Designing a minibinder against NirD

The binder covers a surface of NirD, the small subunit of nitrite reductase from Actinomycetes, that runs from an exposed strand edge, past a tryptophan, a glutamate and an arginine, to a largely hydrophobic patch bordered by loops. All structures and outcomes here are computed, and none has been measured.

Target sequence: MTLTADNPTLVDLAWTDVCSLTDLEPEWGEAALLDGRQLAVFRLWDDQVVITSNLDPRTGSAVISRGIVGTRSGCPTVASPLHKESYSLITGECFGNPDLRLQIYLARVVAGRVQVAL

Starting binder, 74 residues: GKSKEAKLIGQTPEFKKLRKKGNEYLKALFSGDPEKTAKAKEEILKELEKLPQSEQLLQERKLIYEEYKIILNQ

Co-folded model of the target and the binder:
């Protein structure tokens, strides 16, 4: 069994401000740029925030923020706009393709601010 | 900690209308309705022609063009 949830290091404990929660429309993603890294930022209906890499794992194209948010068996998902592969927003796993994984980053909302720990 | 701040792409007022049209295209594309998808694509192409050409927005505009080039050509 591989245990991969969070990888806390001194660098990963440094929270970086991204945006206000109100900058995000529920169930849509927005792209963010941080130190040359493109991130995808999702606000779910329950106002939880998920932050992923913006890079599509199949193609390397920076388009995940334009994916369609959905639900599969109670799990929040995002479907890539290119090949419509669906990824868990909890684990990053691709449904039906074990070779593909979307990178998930630690995210939190504090006092209405969305933050990421890389 | 770090003092750097992430920057959302396409959220400035100059790009907001394009982002809205992009969302409409994606909804149409995933719905499988070819007429709505084609109409929404036309609206995106019109908005891309209107994008501000200011030097201050150059990097953001380039990223947005690359994004739509990829998404619209699938």

At the start, the binder's short strand and the adjoining I9 make backbone hydrogen bonds with target D17, L33 and A31. Its first helix crosses target E30, W28 and I68, while its third helix lies against target V63, R66 and L82. Each design is made from and compared with the best so far, called the working design.

1. Bearing I9→W/G22→V/L26→Y/F30→I, the binder is predicted to bind far less strongly. Beforehand, binder I9 rests on target A31 and L33, binder L26 on target W28 and R66, and binder F30 on the patch around target I68, while binder G22 has no stable contact. The variant cannot be placed reliably. Three larger side chains may crowd the interface or the fold, but their effects cannot be separated from the loss of the phenylalanine. The starting design stays.

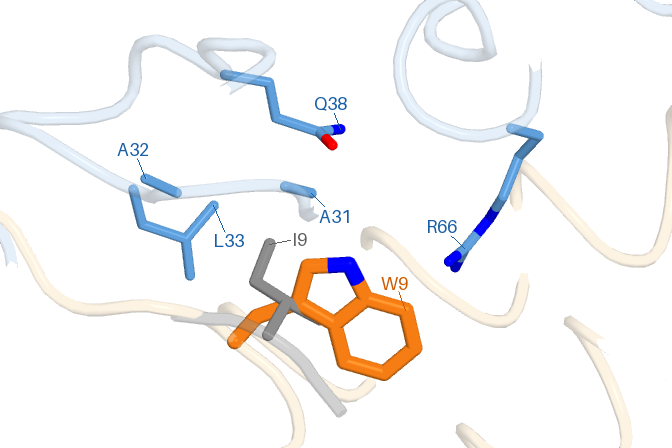
Binder I9→W beside target A31, L33 and Q38, with the old side chain gray, the new one orange and target residues blue. Dashes in these pictures mark polar contacts in a single prediction; a bond that most other predictions lack is treated as absent in the text.

2. The set K7→R/L29→S is predicted to outperform the working design. Binder position 7 bonds to target L33 through its backbone with either side chain, and position 29 only brushes target K84 before and after. Nearby, binder L26 gains target I68 and P81 and binder R19 gains target W28, though a few other contacts lapse. The first helix may settle differently, but no single contact explains the gain. Both substitutions are kept.

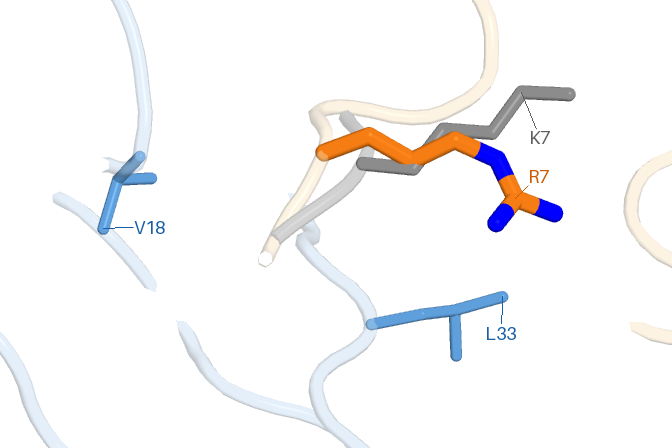
Binder K7→R with target V18 and L33.

3. With E5→Y/I70→Y, predicted affinity falls below that of the working design. Binder position 5, on the strand, stays marginal to the interface. On the third helix, binder I70 touches target S61 and L82, whereas tyrosine keeps only S61. The long, flat ring may suit this spot less well than a branched aliphatic group. Neither substitution is kept.

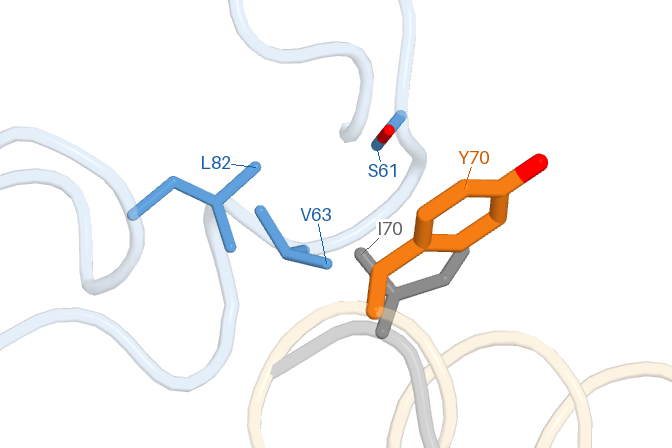
Binder I70→Y with target S61, V63 and L82.

4. Bearing K4→M/I9→M/R19→Q, the binder is predicted to bind more strongly. Binder M4 settles against target L34 and D35, which the lysine only grazes, and binder M9 preserves the isoleucine's contacts. Binder R19 forms a salt bridge with target E30 but sits near the equally positive target R66. Glutamine gives up that bridge and instead lies against R66 and hydrogen-bonds to it. Relief of charge repulsion is a plausible contributor, though it is not isolated here. All three are carried forward.

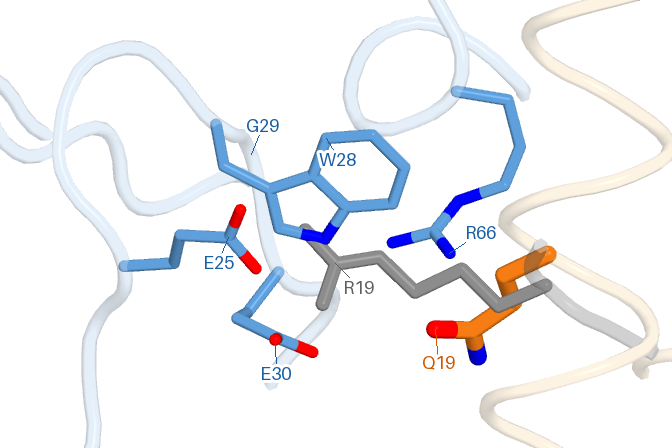
Binder R19→Q with target W28, E30 and R66.

5. The set E5→R/A6→S/F30→E is predicted to underperform the working design by a wide margin. Binder R5 keeps the backbone bond to target D35. Binder S6 trades alanine's nonpolar contact with target V18 and L34 for a hydrogen bond to the backbone of target D17. Glutamate at binder position 30 loses the ring's hold on target I68 and A79. Polar groups thus replace nonpolar ones at two hydrophobic sites, a likely cost, and the set is dropped.

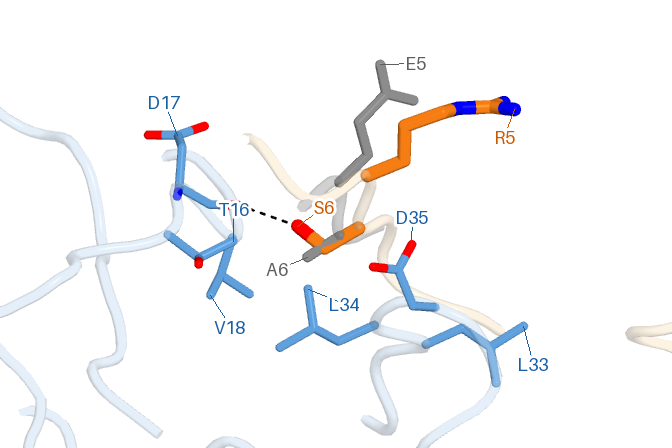
Binder A6→S and E5→R with target D17, V18, L34 and D35.

6. With A6→T/R7→Y/S29→P, predicted affinity is greatly diminished. The strand holds: binder T6 still meets target V18 and L34, and binder Y7 adds contact with target L33. On the first helix, however, position 29 loses its backbone hydrogen bond to target K84, and binder F30 leaves target I68 and A79. Proline lacks an amide hydrogen and may distort the helix beside the phenylalanine. The working design is unchanged.

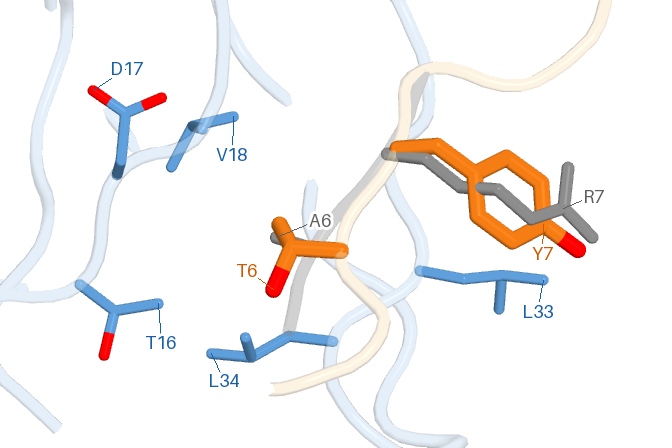
Binder A6→T and R7→Y with target V18, L33 and L34.

7. Bearing M9→I/F30→K/E67→A, the binder is expected to bind far less strongly. No dependable complex emerges, so only the old contacts offer clues. The set removes the ring that sits on target I68 and A79, along with the carboxylate that pairs with target R66. Since the starting binder accommodates I9, those two losses are the likelier causes. Nothing is carried forward.

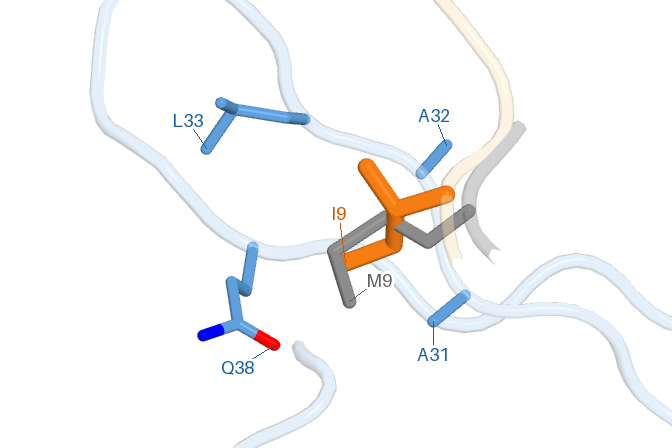
Binder M9→I with target A31, A32 and L33.

8. The pair A6→Y/E67→G falls far short of the working design in predicted binding. Binder Y6 reaches target D17 and A32 as well as V18 and L34, but binder G67 loses the salt bridge to target R66, and binder Q19 loses its hydrogen bond to the same arginine. Glycine may also loosen the third helix, and the tyrosine may be too bulky despite its wider reach. Both are discarded.

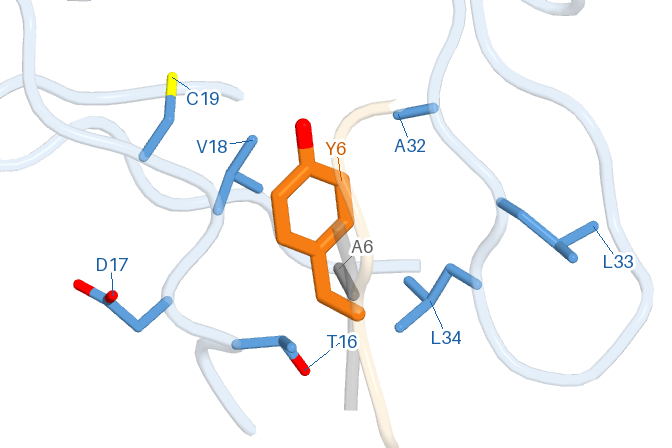
Binder A6→Y with target D17, V18, A32 and L34.

9. With R7→N/L8→M/M9→I, predicted affinity declines. The backbone bonds to target L33 and A31 survive, and binder M8 keeps the leucine's contact with target C19 while adding target E30. The contacts do not explain the decline, and the working design stands.

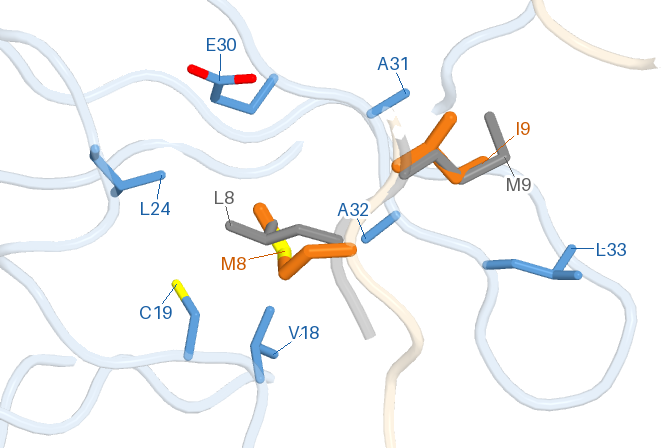
Binder L8→M and M9→I with target C19, E30, A31 and L33.

10. Bearing M4→K/M9→I/K27→R/L63→I, the binder is predicted to bind more strongly. Its partners hardly change. Binder K4 keeps target L34 but releases D35, binder I9 stays on target A31 and L33, binder R27 on target I68, and binder I63 on target L33. The two isoleucines may fit more snugly around that leucine, although the contacts show no clear cause. All four enter the working design.

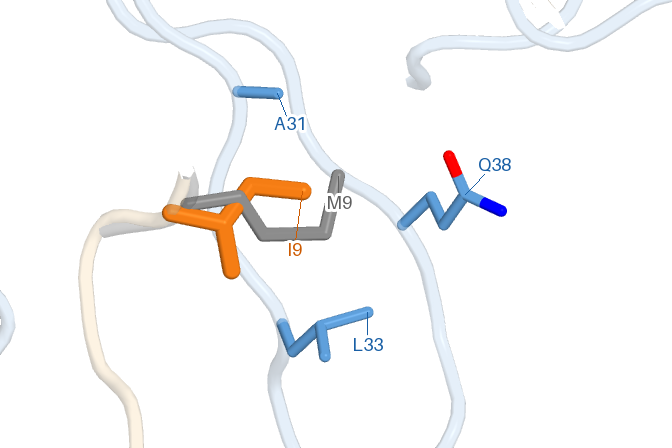
Binder M9→I with target A31, L33 and Q38.

11. The set I9→L/F30→L/Y68→F/I70→L is predicted to underperform the working design severely. Binder L9 adds target A32, and binder F68 moves against target R66. Yet binder L30 touches target K84 instead of I68, binder L70 only skims target S61 and L82, and binder I63 and I71 lose target L33 and V63, respectively. Every replacement is hydrophobic, which suggests that shape matters as well as nonpolar character. None is kept.

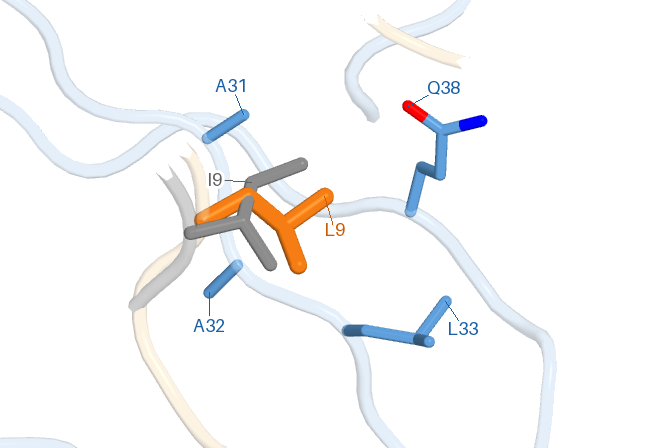
Binder I9→L with target A31, A32 and L33.

12. With E5→Y/L8→F/I63→M/I70→Y, computed affinity is diminished. Binder F8 spreads from target C19 onto V18, E30 and A32, binder M63 and Y70 retain their predecessors' partners, and binder Y5 remains peripheral. At the amino terminus, binder G1 gains hydrogen bonds to target S20 and D23 as binder K4 leaves target L34. The broader contact brings no benefit, for reasons that are unclear, and the set is dropped.

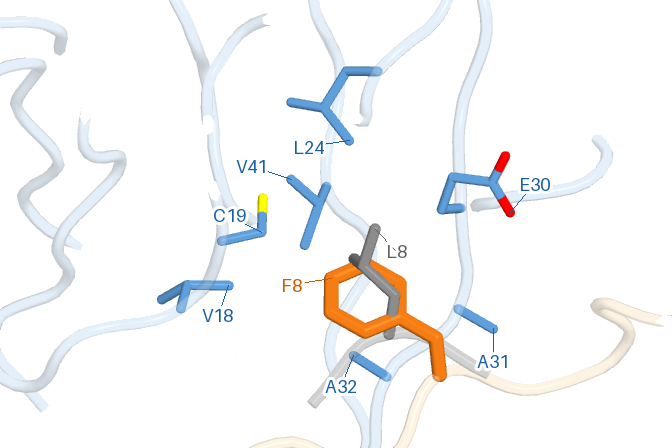
Binder L8→F with target V18, C19, E30 and A32.

13. Bearing K16→M/Q59→L/I63→N, the binder is predicted to bind much more weakly. Binder K16 forms a salt bridge with target E30, which methionine cannot replace. Binder Q59 and I63 both cover target L33, whereas binder L59 has no lasting contact and binder N63 hydrogen-bonds to target Q38. Losing a charge pair while uncovering a hydrophobic side chain probably outweighs the new bond. The working design stays.

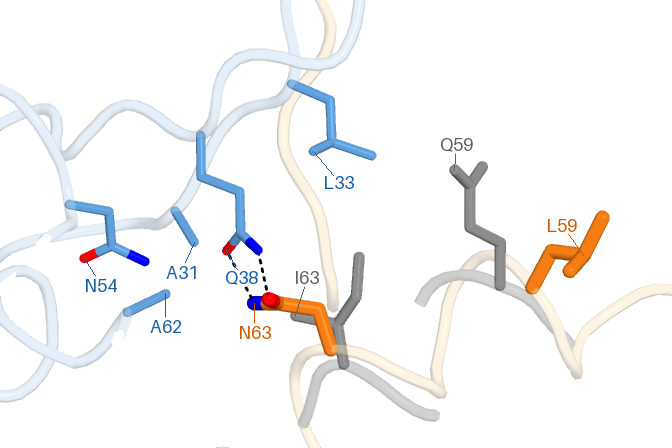
Binder I63→N and Q59→L with target L33 and Q38.

14. The pair K2→N/Q19→R trails the working design in predicted binding. Binder position 2 makes no consistent contact in either form, which points toward position 19. Arginine there regains target W28 and the salt bridge to target E30, but replaces a hydrogen bond to target R66 with a close approach of like charges. This fits the reading of design 4. Neither substitution is kept.

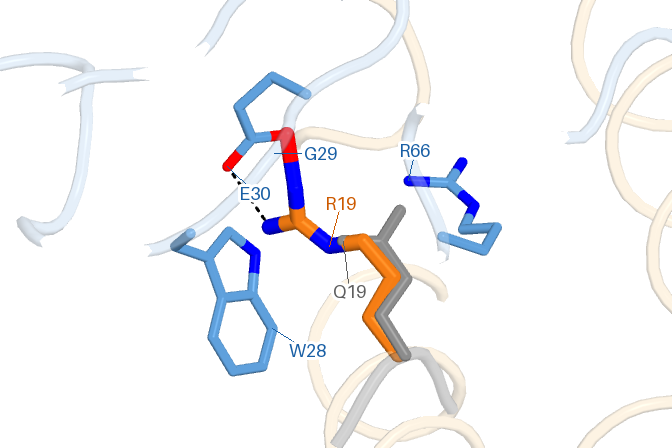
Binder Q19→R with target W28, E30 and R66.

15. With E5→L/Q19→N/F30→L/I71→E, predicted affinity drops sharply. The binder finds no convincing placement. Its E5 is peripheral, but its Q19 bonds to target R66, its F30 rests on target I68, and its I71 nestles among target V63, R66 and P81. A shorter amide, a missing ring and a charge in place of isoleucine could each contribute. The set is discarded.

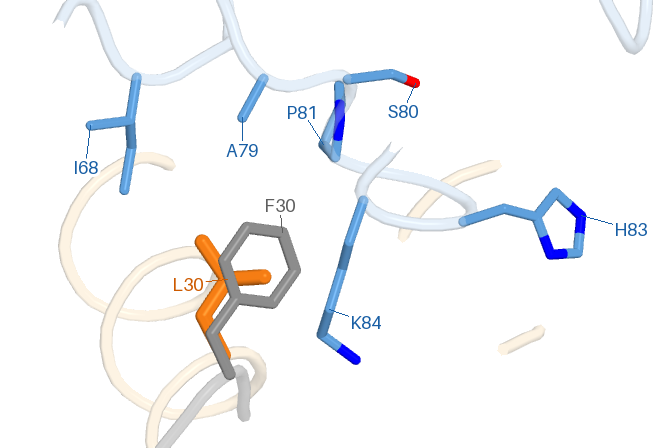
Binder F30→L with target I68, A79, P81 and K84.

16. Bearing K20→N/F30→H/E67→N/I71→R, the binder is expected to bind far less strongly. In the working design, the first two positions touch target W28 and I68, and the last two both touch target R66. The variant's placement is too uncertain to give new contacts. Removing an acid and adding an arginine beside R66 probably creates repulsion, and histidine offers target I68 a more polar ring. Nothing is retained.

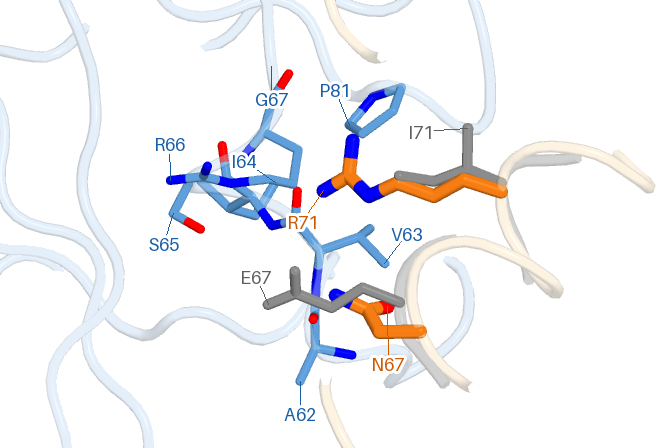
Binder E67→N and I71→R, laid onto the working design's pose, with target V63, R66 and P81.

17. The pair Q19→R/N23→R is predicted to underperform the working design. Binder R23 stays on target W28 and adds a salt bridge to target E25, while binder R19 pairs with target E30. Even so, position 19 again loses its hydrogen bond to target R66 and brings positive charge close to it, a cost that the new salt bridges apparently do not repay. Both are dropped.

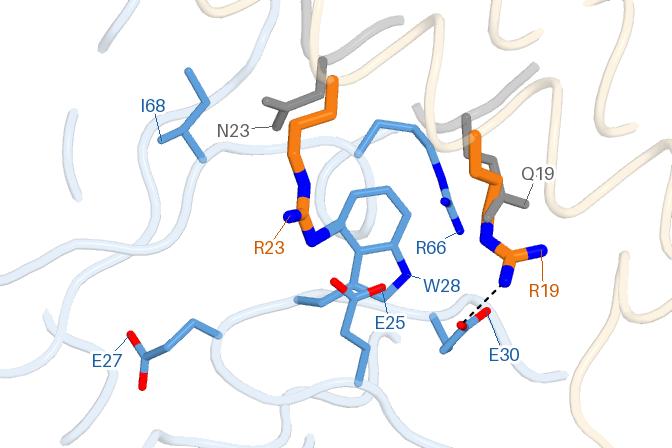
Binder Q19→R and N23→R with target E25, W28, E30 and R66.

18. With K4→L/K16→Y/I70→V/Q74→R, modelled affinity is lower. Binder L4 adds target D35, and binder R74 preserves the glutamine's contacts with target P81 and L82. Binder Y16 forfeits the salt bridge to target E30, and the smaller binder V70 exchanges target S61 for V63. The lost charge pair echoes design 13 and may account for part of the decline. The working design is unchanged.

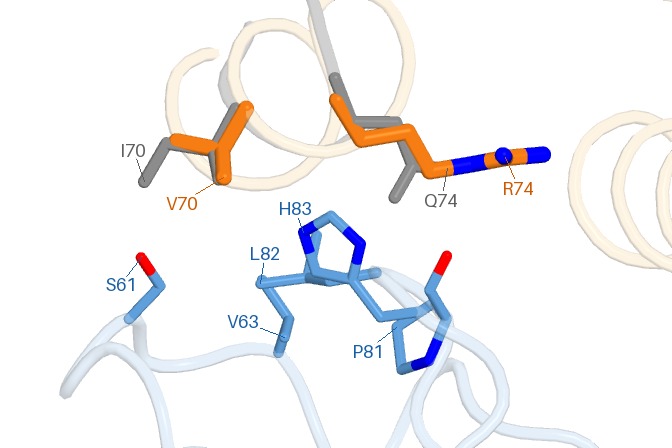
Binder I70→V and Q74→R with target S61, V63, P81 and L82.

19. Bearing E5→K/L8→P/Q11→L/K20→R, the binder is predicted to bind less strongly. Binder K5 stays marginal, and binder R20 remains on target W28. Binder L11 lies against target D23 and E30 but cannot supply the glutamine's hydrogen bond to E30. Binder P8 only grazes target C19, and binder K4 and A6 both leave target L34, suggesting that proline disturbs the strand. The set is not kept.

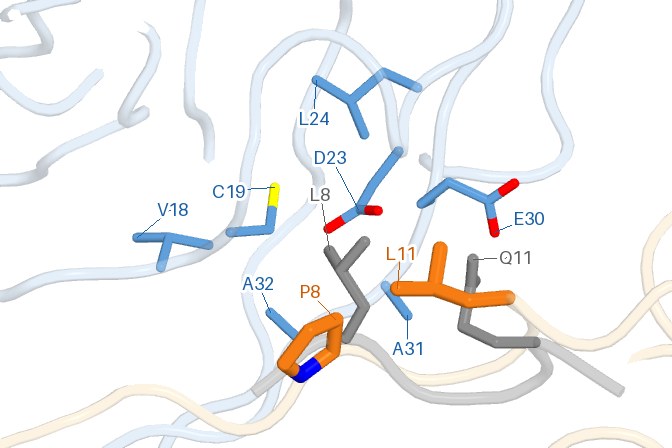
Binder L8→P and Q11→L with target C19, D23 and E30.

The best overall is design 10, which has a confidently modelled interface and is predicted to bind far better than the start. Its net substitutions are K7→R/R19→Q/K27→R/L29→S/L63→I, since positions 4 and 9 return to their original residues.

Final binder: GKSKEARLIGQTPEFKKLQKKGNEYLRASFSGDPEKTAKAKEEILKELEKLPQSEQLLQERKIIYEEYKIILNQ

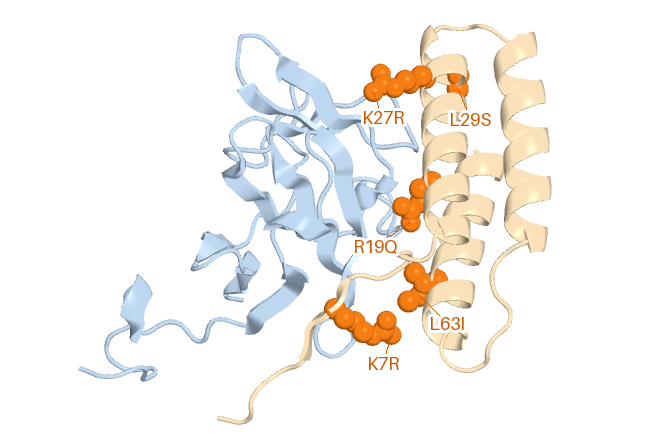
The whole final complex, with the target pale blue, the binder pale orange and side chains that differ from the start as orange spheres.

The predictions favor a binder that pairs its backbone with target A31 and L33 and supports that pairing with modestly sized nonpolar side chains. These are binder A6 against target V18 and L34, binder L8 against target C19, and isoleucine or methionine at binder position 9. Binder Q59 and an isoleucine or leucine at position 63 complete the cover over target L33.

Across the charged middle of the site, they favor binder Q11 and K16 facing target E30, with the neutral binder Q19 and acidic binder E67 beside target R66. Binder K20 and N23 lie on target W28. On the hydrophobic patch, they favor binder L26 and F30 at target I68, binder I70 at target L82, and binder I71 at target V63 and P81.

Every design that replaces binder F30, A6 or E67 is predicted to bind far more weakly, although each also carries other substitutions, so no single effect is isolated. With the same caution, the predictions argue against arginine at binder position 19, charge at 30 or 71, proline at 8 or 29, and giving up K16 or I70. Bulkier side chains that merely touch more of the target bring no dependable gain.